Client: How does a binder grip a surface that mixes acidic groups, needing polar partners, with exposed hydrophobic side chains? That is the problem this DUF4625 domain-containing protein poses for my nanobody.

The target is: MKSINKPILFVLSFMFILSSCQENAEPNLPSPTIDNLEIGLNNDEIGVIGEDFHLNADILAGELIEQVQIQINPIDEESYDAYWAFELTWEEYKGVRNTNVHKHFDIPEDAVEGVYDFLIIVTDQNGTITEEKRSITIYKEENLPTAP

The starting binder is: QVQLQESGGGLVQPGGSLRLSCAASGFKFIYRAMSWVRQAPGEGREWVSYISVSGTTRYYADSVKGRFTIARDNVKNTLYLLMDSLKSDDTAVYYCARARNNSIGGRSVEDYDVWGQGTQVTVSS

Consultant: We can compare mutants to see. Every structure and binding effect here is computed, not measured.

Client: Would you expect S54Y/T56R, in CDR2, to help this binder engage the target?

Consultant: No, it should hinder engagement. Both original hydroxyls hydrogen-bond to target E87. Tyrosine instead rests against target A85 and E87, arginine only grazes E87, and the binder shifts. Losing those bonds probably hurts, though neither swap can be blamed alone.

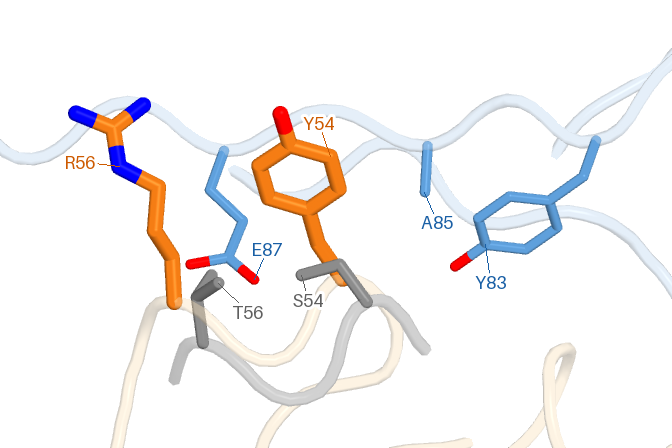
S54Y/T56R near target Y83, A85 and E87, with old side chains gray, new ones orange and target residues blue. These views use one predicted model apiece and draw its polar contacts as dashes; the text counts only contacts that most of the models share.

Client: What's the verdict on S54T/T56L?

Consultant: Favourable: predicted binding improves. Threonine keeps the hydrogen bond to target E87 and adds packing along A85, F86 and E87, while leucine trades its predecessor's bond for packing on E87. Adding carbon while retaining a hydroxyl may suit this strand. The pair carries forward.

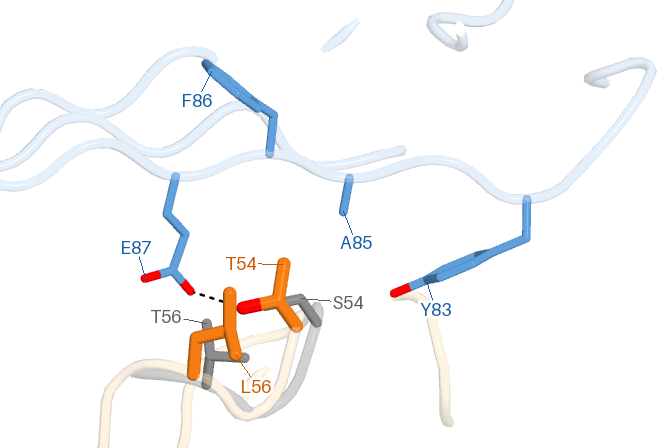
S54T/T56L beside target Y83, A85, F86 and E87.

Client: In which direction does L56H push binding?

Consultant: Nowhere; it should stay about level with the best design so far. Histidine only brushes target E87, where leucine packs, while binder R107 gains contact with target E26. Leucine stays.

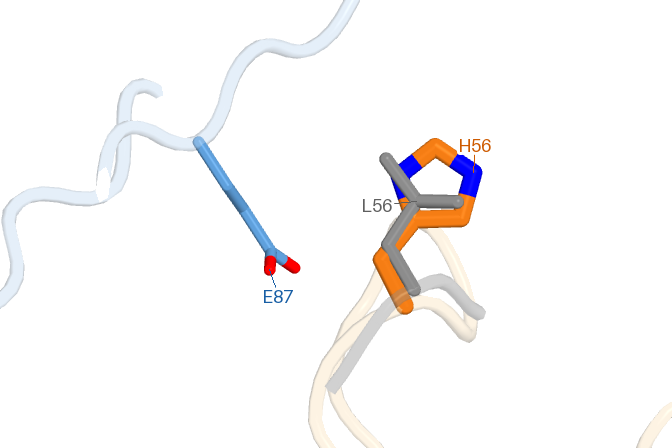
L56H beside target E87.

Client: How would T54Y/Y59D change the interaction?

Consultant: It is predicted to weaken it greatly. No reliable pose emerges, so the new contacts are unknown. The swaps remove the threonine bonded to target E87 and the CDR2 tyrosine bonded to target Q67. Bulk at 54 or charge at 59 could be responsible.

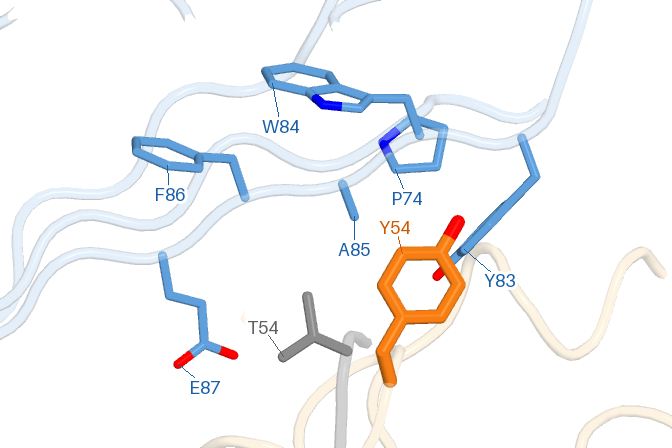
T54Y laid onto the earlier design's pose, near target Y83, A85, F86 and E87.

Client: Should N101D, in CDR3, help engagement?

Consultant: Yes, it should help. Asparagine hydrogen-bonds to target K133 and lies against it; aspartate forms a salt bridge with it as the pose shifts. A similarly sized side chain with complementary charge plausibly explains the gain. N101D joins the best design so far.

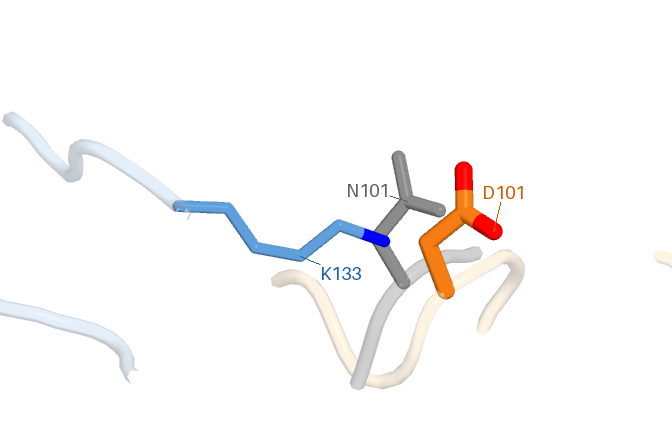
N101D beside target K133.

Client: What's your verdict on R107K/D111E?

Consultant: Neutral, with predicted binding about unchanged. Neither CDR3 residue has a steady partner beforehand, and afterwards lysine merely skims target E26. Both swaps conserve charge at the margins of the interface, and neither is kept.

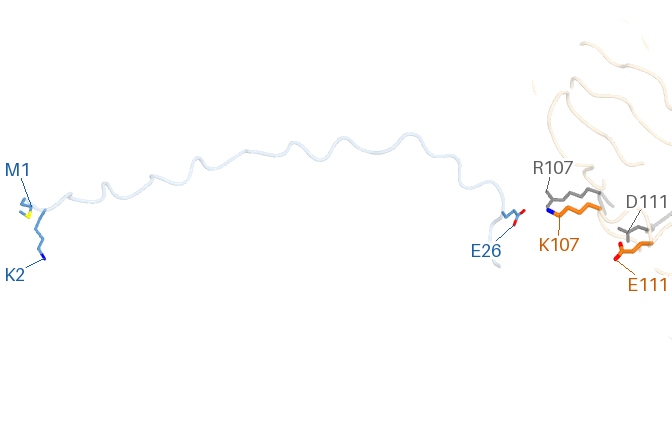
R107K/D111E with target M1, K2 and E26.

Client: Which way does G106D move binding?

Consultant: It is expected to stay put. This CDR3 position makes no lasting contact as glycine or aspartate. Neighbouring binder G105 gains a backbone hydrogen bond to target E131, without evident benefit.

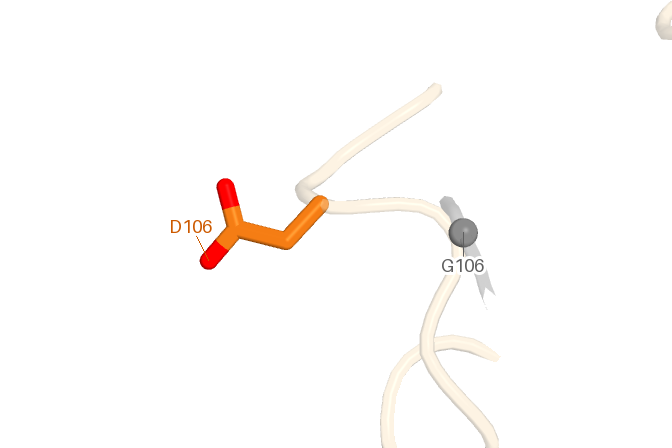
G106D, with the old binder laid onto the new pose.

Client: What would S52R/Y59W do to the interaction?

Consultant: It would weaken it sharply, by prediction, leaving no trustworthy pose. Beforehand, binder S52 hydrogen-bonds to target E87, and binder Y59 lightly touches target Q67, Q69 and T123. Arginine might seem a natural partner for glutamate, but both CDR2 replacements are larger, and either may fail to fit.

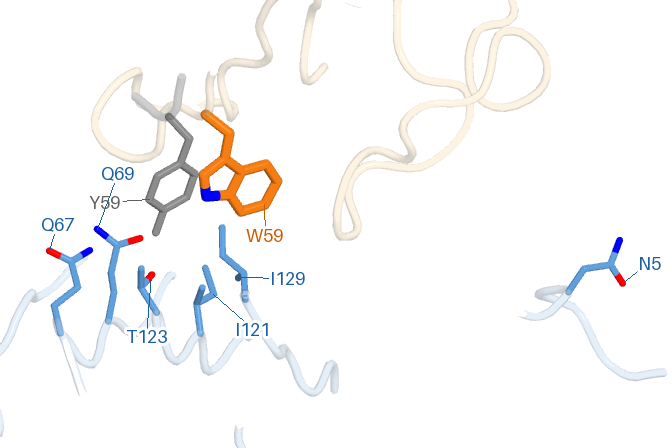
Y59W among target Q67, Q69, I121, T123 and I129.

Client: Would you expect Y31I, in CDR1, to help?

Consultant: No, modelled engagement seems unaffected. Tyrosine nestles against target loop residues P74, I75, Y80 and Y83; isoleucine covers P74, D76 and Y83. A nonaromatic hydrophobe apparently serves too, though a hydrogen bond gained between binder Y50 and target Q71 may compensate. Tyrosine stays.

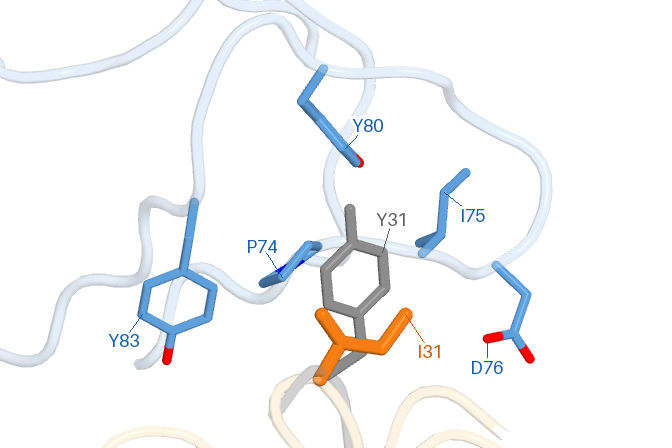
Y31I beside target P74, I75, D76, Y80 and Y83.

Client: And the verdict on L56E?

Consultant: Neutral. Computed binding hardly changes. Leucine's packing on target E87 gives way to a negative charge close to that same acid. Like charges ordinarily repel, so the contacts don't explain this tolerance.

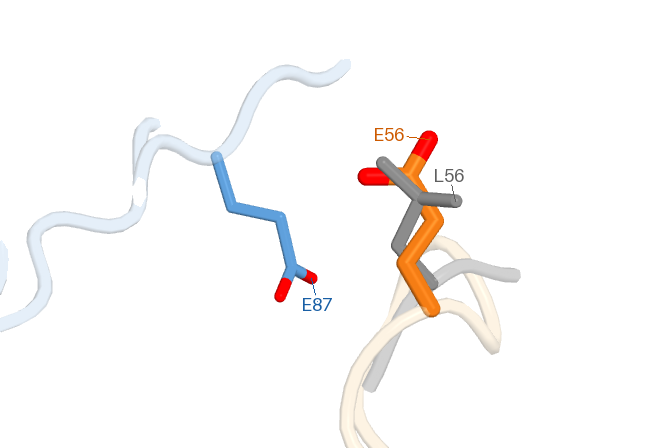
L56E beside target E87.

Client: In which direction does S108I push binding?

Consultant: Neither up nor down, in the prediction. This CDR3 position has no steady contact before or after, so the added hydrophobic surface seems to go unused. Binder N102 gains a hydrogen bond to the backbone of target P74, but the mutant isn't retained.

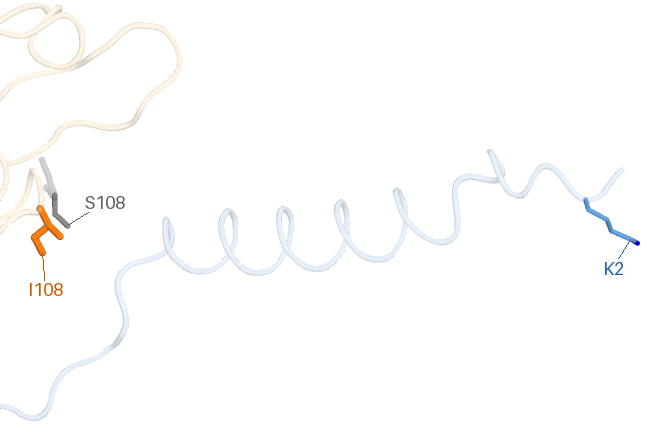
S108I with target K2.

Client: How would D111K change the interaction?

Consultant: It likely wouldn't, according to the modelling. Neither aspartate nor lysine holds onto the target. As the pose shifts, binder Y50 gains a hydrogen bond to target Q71 and binder S103 loses one to target E131, perhaps an even trade.

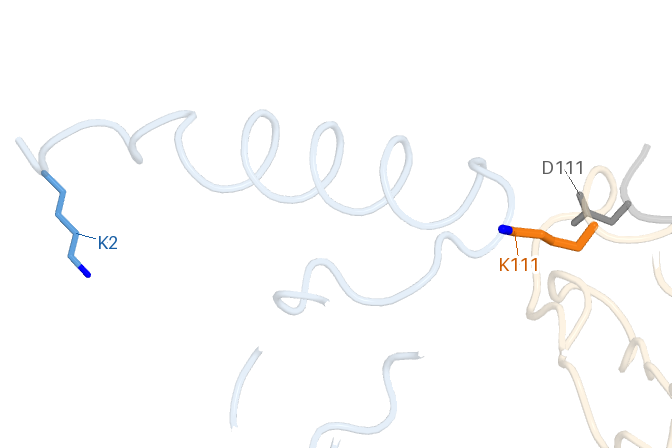
D111K with target K2.

Client: Would Y31T help the binder engage?

Consultant: No, it should hinder it. Threonine hydrogen-bonds to target D76 and still meets P74, but gives up tyrosine's packing on I75, Y80 and Y83. Binder D101 also loses its salt bridge in the shifted pose. Since isoleucine is tolerated, this loop seems to prefer hydrophobic coverage to a small polar partner.

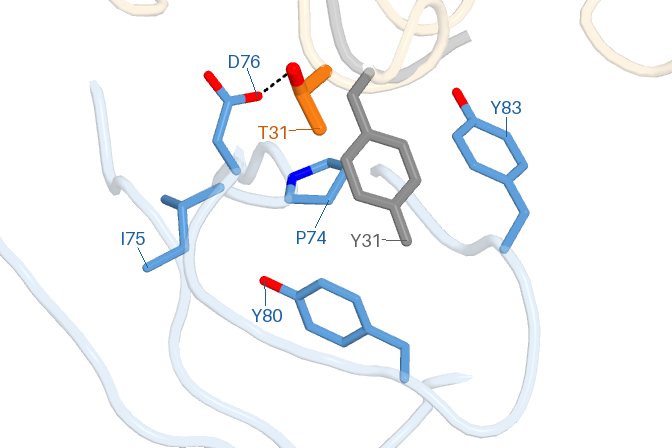
Y31T beside target P74, I75, D76, Y80 and Y83.

Client: What's the verdict on Y31F/D101T?

Consultant: Unfavourable, with weaker predicted binding. Phenylalanine preserves tyrosine's contacts with the target loop, whereas threonine replaces the salt bridge to target K133 with a backbone hydrogen bond. That points toward the lost charge, although the paired swaps leave it unproven.

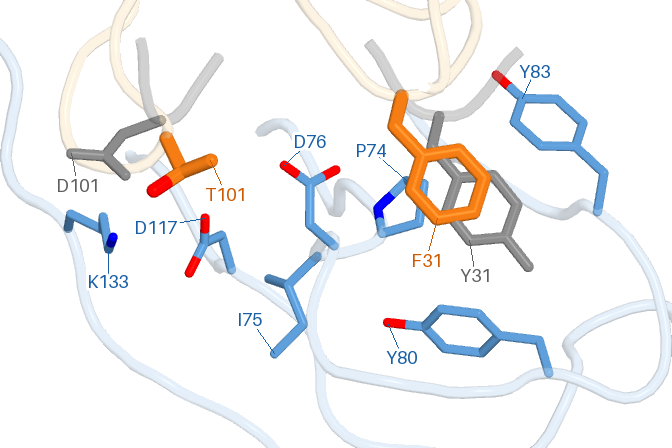
Y31F/D101T with target P74, Y80, Y83, D117 and K133.

Client: Where does Y59Q push binding?

Consultant: Upward, by prediction. Tyrosine skims target Q67, Q69 and T123, and glutamine only skims T123 and I129. However, the pose shifts: binder Y50 hydrogen-bonds to target Q71, binder T57 adds a backbone bond to target E87, and binder D101 exchanges its salt bridge for a backbone bond to target K133. A slimmer, neutral side chain may let the neighbours settle better. Y59Q carries forward.

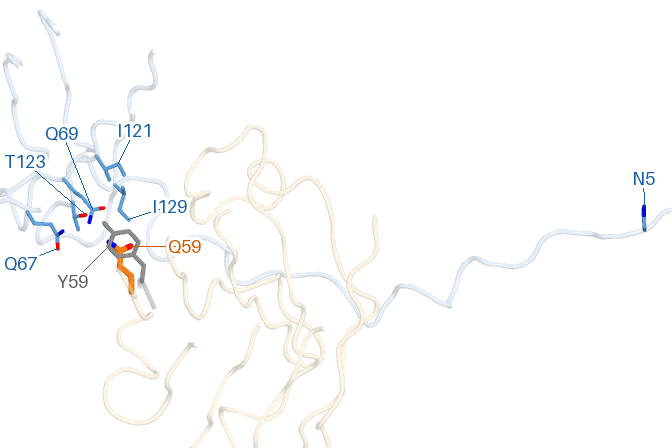
Y59Q among target Q67, Q69, I121, T123 and I129.

Client: How would I30G/L56G affect the interaction?

Consultant: It is expected to weaken it. In CDR1, glycine keeps the backbone hydrogen bond to target Y83 but loses isoleucine's packing there. At 56, glycine scarcely reaches target E87, where leucine rests, and binder N102 loses its bond to target D117. Lost packing or added flexibility at either site could contribute.

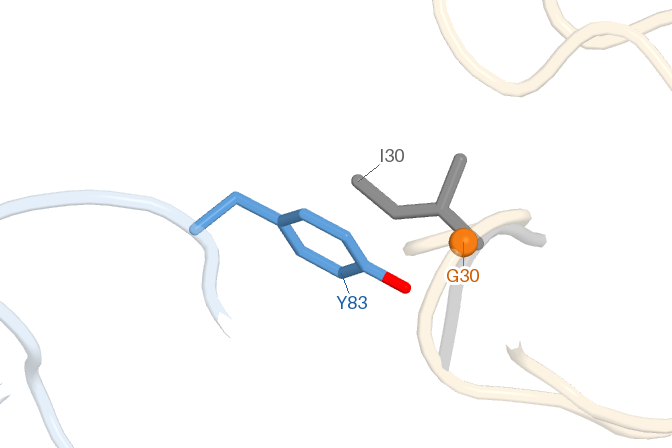
I30G beside target Y83.

Client: Which design comes out best overall?

Consultant: The one carrying S54T/T56L/Y59Q/N101D. It is predicted to bind far better than the start, with a confidently modelled interface.

Its sequence is: QVQLQESGGGLVQPGGSLRLSCAASGFKFIYRAMSWVRQAPGEGREWVSYISVTGLTRQYADSVKGRFTIARDNVKNTLYLLMDSLKSDDTAVYYCARARDNSIGGRSVEDYDVWGQGTQVTVSS

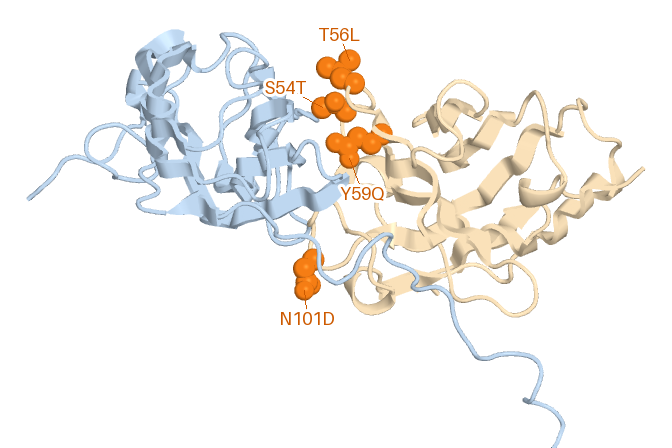
The final complex, with the target pale blue, the binder pale orange and side chains that differ from the start as orange spheres.

Client: So what does this target want from a binder?

Consultant: The predictions favor small hydroxyl side chains around target E87, supplied by binder S52, T54 and T57, and hydrophobic ones at binder 30 and 31 against the target loop spanning P74 to Y83. In CDR3, they favor aspartate at 101 near target K133, though its salt bridge depends on the pose. The modelled interface also rests on binder I104 covering target I121 and I129, and on binder Y50, N102 and S103 bonding to target Q71, D117 and E131, respectively.

On the binder, glutamine is preferred at 59, position 56 accepts leucine, histidine or glutamate, and the swaps at 106, 107, 108 and 111 matter little. The predictions discourage threonine at 31. With less certainty, because these swaps come in pairs, they also argue against bulk at 52 or 54, aspartate or tryptophan at 59, threonine at 101, and glycine at 30 and 56.